# Antibody Fv variants against fatty-acyl-CoA synthase

Target, fatty-acyl-CoA synthase from the Terrabacteria group (residues unprefixed): MIITGGENVYSPEVERVLAEHPDVADVAVIGVPDDRWGESVKAVVQPVDGHSLDPDDLVAYARRRLAGYKVPRSIDVVAEMPRNATGKILKKVLRHPYWPDRAI

Starting Fv (heavy chain H: and light chain L:, each numbered sequentially): VH: QVQLVQSGAEVKKPGASVKVSCKASGYTFLNHGIHWVRQAPGQGLEWMGRILPNRGETKYAPRLQDRVTMTRDTSTSTVYMELSSLRSEDTAVYYCARLSTVQAGEHYWGQGTTVTVSS VL: DVVMTQSPLSLPVTLGQPASISCKSSQSLQEDRGWTFLNWFQQRPGQSPRRLIYEAFDRASGVPDRFSGSGSGTDFTLKISRVEAEDVGVYYCMQYLEYPYTFGQGTRLEIK

Co-folded model of the target and the binder:
């Protein structure tokens, strides 16, 4: 659960919408600290092999399908998602640079 | 470092066309849209359009859509803006820019290309 | 098209004093509980524009904290708390709610 501007954002809802984009192979949605919003929505996305992904195109895609406060305010495009041995995305690794002294 | 380096100044006659290039470096070219903005002497900024390099999709300002064409060459990481049927009021500095709506995205501007249209 | 109107168009300021620039849009730039689609740009003499403020409120990377943005709906303000010599230039608001993106006319800031 991400709380942005006092609103609740359920990350699986946002992930499901973003995962439908034709250039997205995988996605993880996390909350990061934000001076104005408390938390803001960040998407970490891995493009389909051989594809490229413009973060602004992905935001526009999301804006047509999600309420405005659920739309990611920042996007990181990565070559590979961090995973454990069973293939599960390690969201705690993605969150760690933003949340000192805490696993989220 | 992200850089957008534009082609040199052009002098054209009315009725001609101009094609300005914008070479991108320092980032993954296909991941970011490129916008074109012009500025007539002593005037404000006018958005002309943008191209999404991954599929070559364009959107043009309605005022210019009949005369402007934007293309890209993915092998050289270069976008082009061509403006046809030039008039004296097209005299301006033409900028390419990487403009972003996301918080983590930074804006980068080319150095500008002066196009002068005179008889 | 969304019309952006800036005032004043010319703003002479004494060094070290505050400056305030107004921008009004012909329609709301603010989504309910969402994004605010306004940028502020600075163009120093002879240079390309540079983004100062995005989402009406948030400073871009490397922008000094003497710059701040405020406003809501259709009315927005850029403030400089203490004008420095390097702040000379033209300031533009821009909406990015819908295409075509549109700019205000510009406000020329000069040191008196």
């Amino acid at each position: 659960m991400i709380i942005t501007g006092g609103e609740n954002v359920y990350s699986p809802e946002v992930e499901r919408v973003l995962a439908e984009h034709p250039d997205v192979a995988d996605v993880a949605v996390i909350g990061v600290p934000d001076d104005r919003w408390g938390e803001s929505v960040k998407a970490v996305v891995q493009p389909v092999d051989g594809h490229s992904l413009d973060p602004d195109d992905l935001v526009a895609y999301a804006r047509r399908r999600l309420a405005g406060y659920k739309v990611p305010r920042s996007i990181d495009v990565v070559a590979e998602m961090p995973r454990n041995a069973t293939g599960k995305i390690l969201k705690k690794v993605l969150r760690h640079p933003y949340w000192p002294d805490r696993a989220i | 470092q992200v850089q957008l380096v534009q082609s040199g100044a052009e002098v054209k006659k009315p009725g001609a066309s101009v094609k300005v290039s914008c070479k991108a470096s320092g980032y993954t070219f296909l991941n970011h849209g490129i916008h074109w903005v012009r500025q007539a002497p002593g005037q404000g900024l006018e958005w002309m359009g943008r191209i999404l390099p991954n599929r070559g999709e364009t959107k043009y300002a309605p005022r210019l859509q009949d005369r402007v064409t934007m293309t890209r060459d993915t092998s050289t990481s270069t976008v082009y803006m061509e403006l046809s049927s030039l008039r004296s009021e097209d005299t301006a500095v033409y900028y390419c820019a990487r403009l972003s709506t996301v918080q983590a995205g930074e804006h980068y501007w080319g150095q500008g290309t002066t196009v002068t249209v005179s008889s | 098209d969304v019309v952006m109107t800036q005032s004043p168009l010319s703003l002479p300021v004494t060094l070290g004093q505050p400056a305030s620039i107004s921008c009004k849009s012909s329609q709301s730039l603010q989504e309910d509980r969402g994004w605010t689609f306004l940028n502020w740009f600075q163009q120093r003499p002879g240079q390309s524009p540079r983004r100062l403020i995005y989402e009406a409120f948030d400073r871009a990377s490397g922008v000094p904290d003497r710059f701040s943005g405020s406003g809501s709906g259709t009315d927005f303000t850029l403030k400089i708390s203490r004008v420095e010599a390097e702040d000379v230039g033209v300031y533009y608001c821009m909406q990015y709610l819908e295409y075509p993106y549109t700019f205000g006319q510009g406000t020329r800031l000069e040191i008196k």

All structures and outcomes were computational predictions, with no confirmation by experiment.

1. With H:Q103P in CDR-H3, the candidate was predicted to roughly match the starting design, which remained the template, the best design so far. The glutamine backbone had hydrogen-bonded to that of R73. Proline, which lacks an amide hydrogen, rested against R73 instead, and H:A104 took up a backbone bond to R73 that may have compensated.

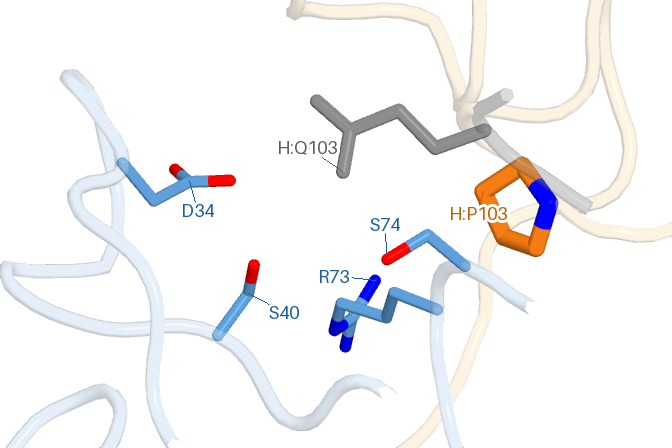
H:Q103P near target R73 and S74, with the old side chain gray, the new one orange and target residues blue. Each close-up shows one of several predicted models, with close polar atoms joined by dashes; only those that persist from model to model count as bonds in the text.

2. Under L:G34F in CDR-L1, predicted binding was far better, and the candidate became the template. Glycine had only grazed the target. Phenylalanine lay against E7, W37 and Y69, and its backbone hydrogen-bonded to R73. Covering this partly aromatic patch apparently outweighed the loss of the L:E55 salt bridges to R36 and R73.

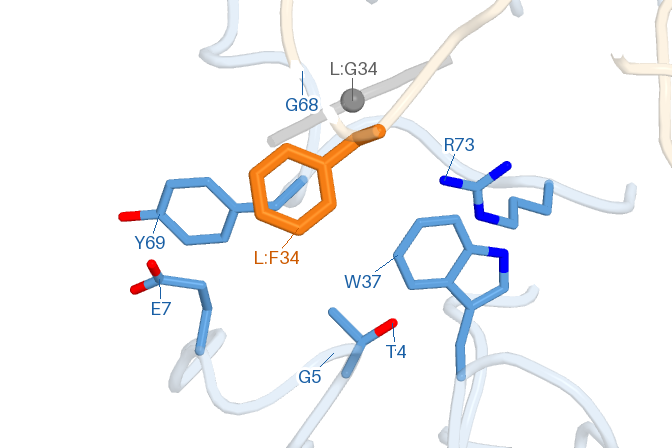
L:G34F among target E7, W37, Y69 and R73.

3. H:T101L in CDR-H3 likely left modelled complex formation about the same, and the template stood. Threonine had hydrogen-bonded to D56 through both backbone and hydroxyl. Leucine kept only the backbone bond, and H:S100 also let go of D56. New contacts, including H:L52 against D54, may have offset these losses.

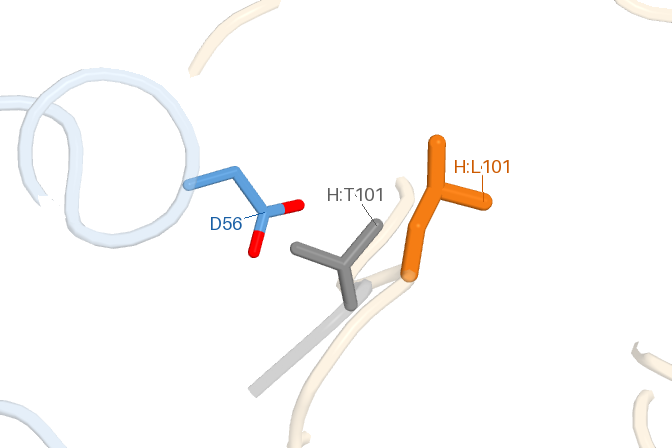
H:T101L beside target D56.

4. The L:F34L swap was expected to leave the Fv far less able to bind, so phenylalanine stayed. Leucine still met W37 and Y69, kept the backbone bond to R73 and added G68. However, it no longer lay against E7, and neighboring L:R33 lost its E7 salt bridge and its bond to the G5 backbone. The broad ring probably supported this edge of the interface better.

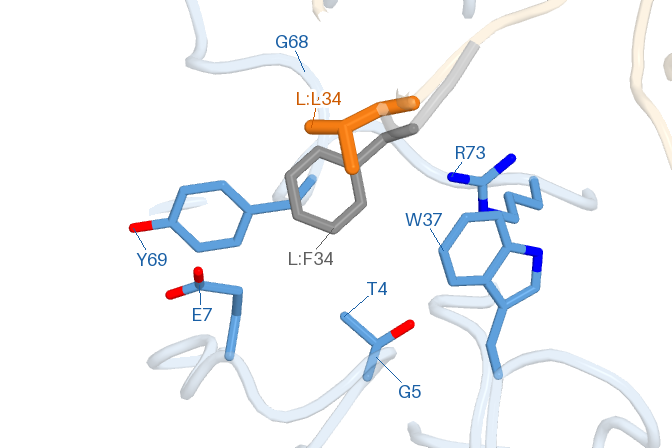
L:F34L among target E7, W37, G68 and Y69.

5. The H:G105I candidate showed better predicted binding and became the template. This CDR-H3 glycine had made no lasting contact, whereas isoleucine reached the nonpolar ring of P55. H:V102 also settled against P55 and D56. The added hydrophobic contact plausibly outweighed a lost backbone bond from H:G33 to D54.

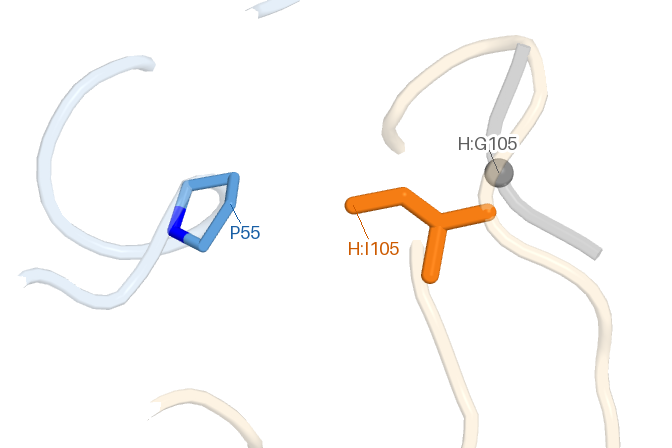
H:G105I beside target P55.

6. For L:W35E in CDR-L1, the computed verdict was strongly detrimental, and tryptophan stayed. Its ring had spanned R63, G68, V71 and R73 and hydrogen-bonded to the G68 backbone. Glutamate still touched G68 and formed a salt bridge with R63, but that charge pair seemed a poor substitute for the wide indole surface.

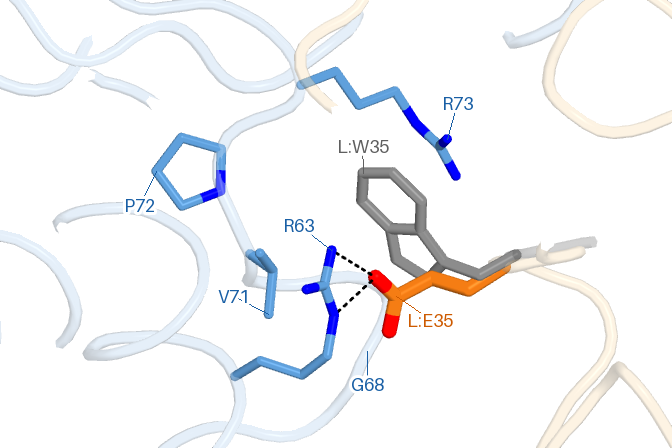
L:W35E among target R63, G68, V71 and R73.

7. With H:I105M, the template was predicted to remain the better binder and was kept. Methionine lay against P55 as isoleucine had, and H:V102 even gained a backbone bond to D56. The contacts did not explain the decline, though a more flexible side chain may cost more to hold in place.

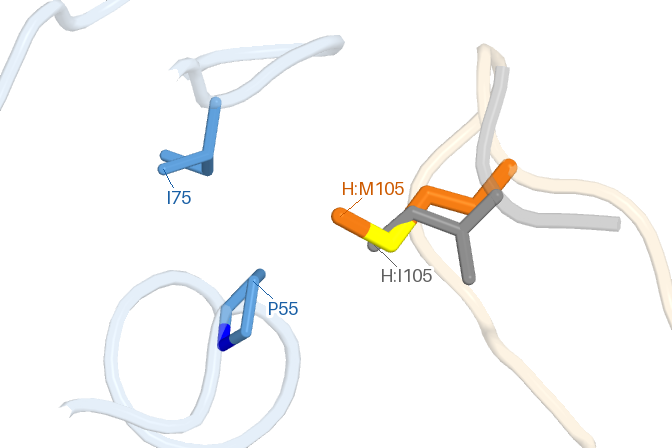
H:I105M near target P55 and I75.

8. Under L:F57A in CDR-L2, predicted binding was essentially unaffected, and the template did not change. The ring had leaned on R36, which alanine hardly reached, while L:E55 gained a backbone bond to that arginine. Either the ring contributed little or the new bond made up for it.

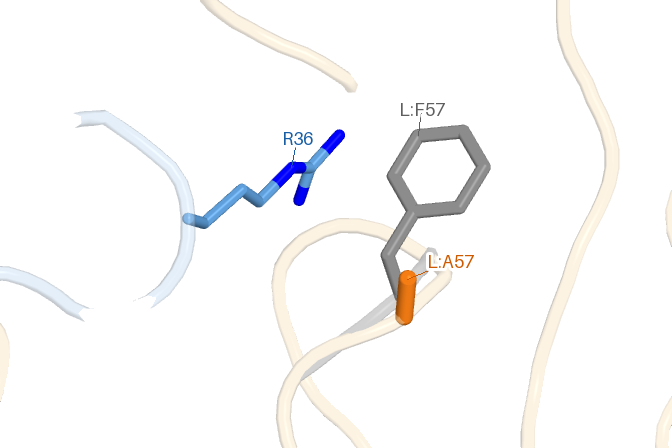
L:F57A beside target R36.

9. H:L52M in CDR-H2 likely made little difference to modelled complex formation and was not carried forward. Leucine had only brushed D54, and methionine made fuller contact. A nonpolar chain against a charged aspartate presumably offered little benefit.

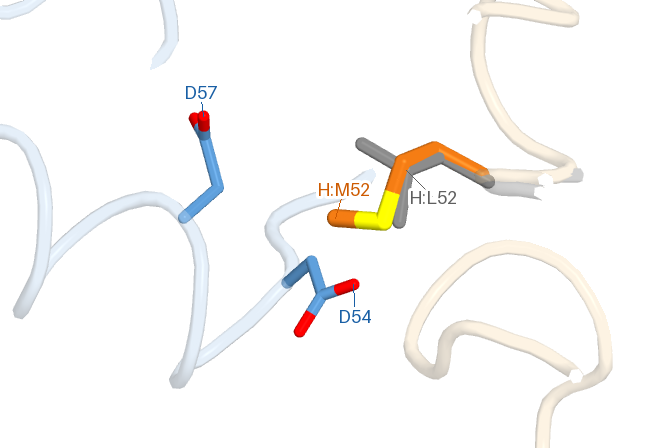
H:L52M near target D54 and D57.

10. The H:G33R swap in CDR-H1 was expected to leave the Fv better able to bind, and it entered the template. Glycine had scarcely met D54. Arginine formed a salt bridge and a backbone hydrogen bond with D54 and lay along D56. Its positive charge probably suited this cluster of aspartates.

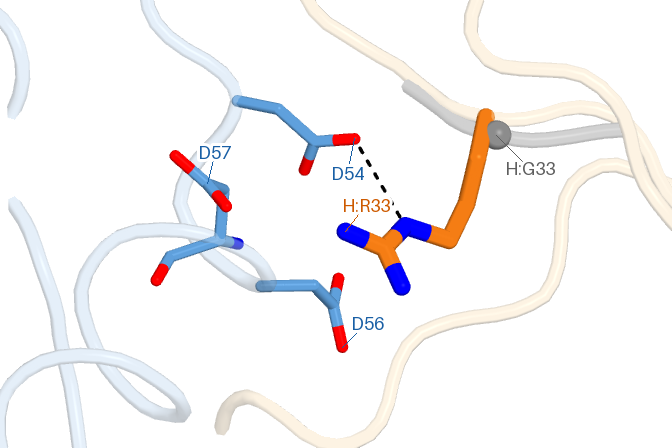
H:G33R near target D54, D56 and D57.

11. The H:S100Y candidate showed poorer predicted binding and was set aside. In CDR-H3, serine's hydrogen bond to D56 gave way to ring contacts with P55 and D56. H:V102 lost contact with P55, and H:R55 lost its salt bridge with D23, suggesting that the bulkier residue disturbed the seating of the heavy chain.

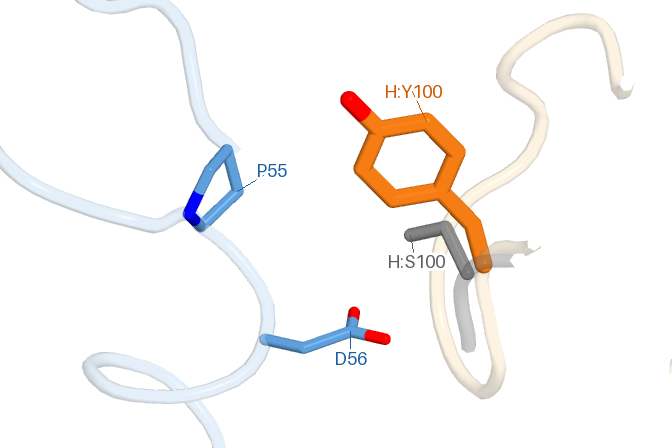
H:S100Y beside target P55 and D56.

12. For H:V102Y in CDR-H3, the computed verdict was detrimental, and valine stayed. Valine had nestled among P55, D56, V59, S74 and I75. Tyrosine kept D56 and V59 and reached R63 but gave up the rest, while H:I105 came away from P55. The ring was probably too large for the same niche.

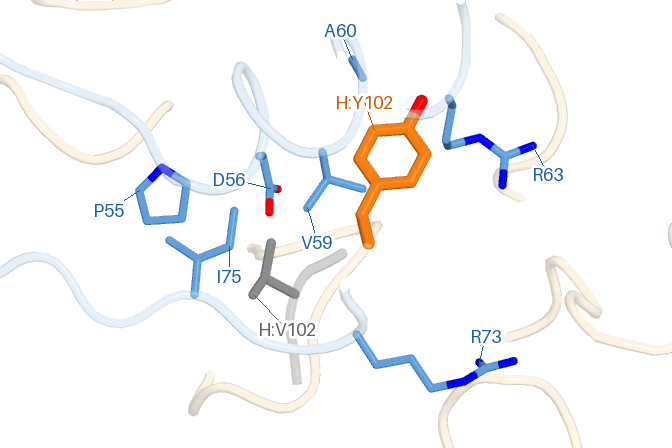
H:V102Y among target P55, D56, V59, R63 and I75.

13. With L:F37Q in CDR-L1, the candidate was predicted to bind about as well as the template, which was kept. Phenylalanine had rested against R63, whereas glutamine only skimmed it. With no other contact changes, the ring appeared dispensable.

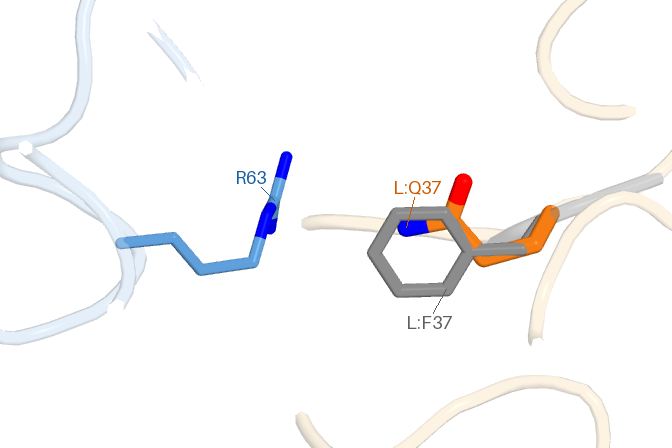
L:F37Q beside target R63.

14. Under H:R33S, predicted binding was worse, so arginine stayed. Serine hydrogen-bonded to D54 through both backbone and side chain, but the salt bridge and the D56 contact were gone. H:E57 also came close to the like-charged target D57. Together with the glycine result, this suggested that arginine's charge and reach mattered beyond hydrogen bonding alone.

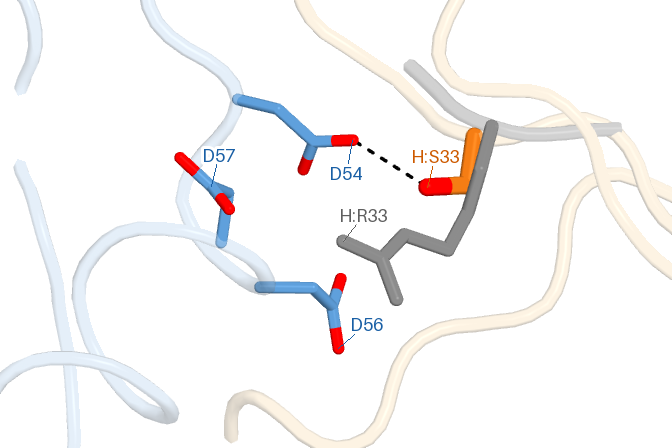
H:R33S near target D54, D56 and D57.

15. H:N31S in CDR-H1 likely left modelled complex formation about the same, and the template stood. Asparagine had touched L53 and hydrogen-bonded to its backbone, while the shorter serine made only glancing contacts. H:N54 lost its bond to S52, but H:H32 gained contact with P55, perhaps evening the balance.

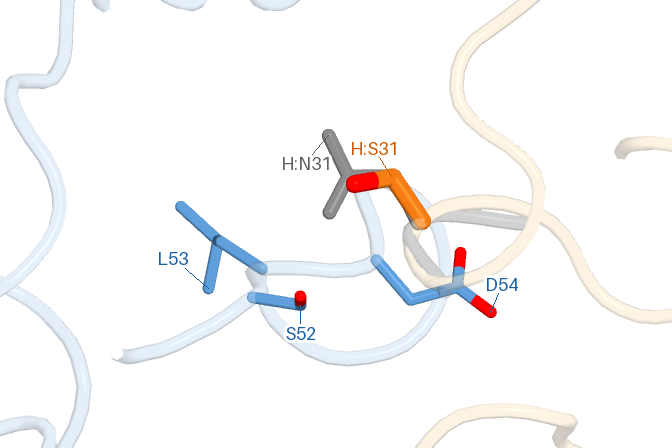
H:N31S near target S52, L53 and D54.

16. The H:V102K swap was expected to leave the Fv far less able to bind and was not kept. Of valine's contacts, lysine retained only V59. The neighboring hydrogen bonds from the H:T101 side chain to D56 and from the H:Q103 backbone to R73 also disappeared. A long, charged chain probably fitted this compact, largely nonpolar niche badly and unsettled the loop.

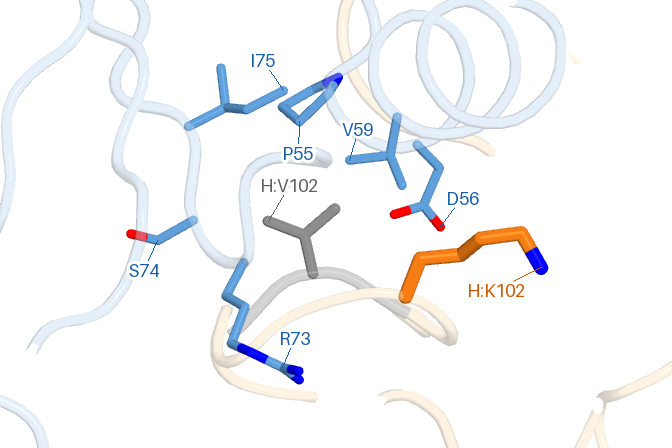
H:V102K among target P55, D56, V59, S74 and I75.

The best design carried L:G34F, H:G105I and H:G33R. It was predicted to bind far better than the start, and its interface was modelled with confidence.

Final Fv: VH: QVQLVQSGAEVKKPGASVKVSCKASGYTFLNHRIHWVRQAPGQGLEWMGRILPNRGETKYAPRLQDRVTMTRDTSTSTVYMELSSLRSEDTAVYYCARLSTVQAIEHYWGQGTTVTVSS VL: DVVMTQSPLSLPVTLGQPASISCKSSQSLQEDRFWTFLNWFQQRPGQSPRRLIYEAFDRASGVPDRFSGSGSGTDFTLKISRVEAEDVGVYYCMQYLEYPYTFGQGTRLEIK

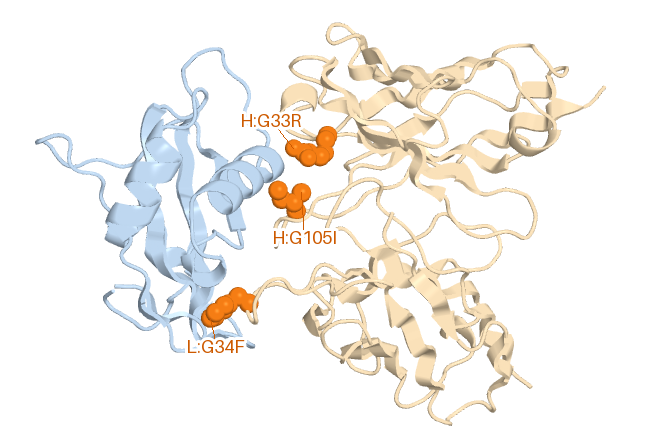
The final complex, with the target pale blue, the Fv pale orange and the side chains changed by L:G34F, H:G105I and H:G33R as orange spheres.

On the light chain, the predictions favored adjacent aromatics in CDR-L1: L:F34 against E7, W37 and Y69, and L:W35 across G68, V71, P72 and R73. On the heavy chain, they favored compact, branched hydrophobic residues, with H:V102 among P55, V59 and I75, and H:I105 on P55. The acidic stretch around D54 and D56 was best met by the long, positive H:R33 and the small, polar H:S100.

The swaps most worth avoiding, by predicted binding, were leucine at L:34, glutamate at L:35 and lysine at H:102. Tyrosine at H:100 or H:102, methionine at H:105 and serine at H:33 were also disfavored. H:31, H:52, H:101, H:103, L:37 and L:57 each tolerated the one swap tried, so the predictions suggested more freedom at those positions.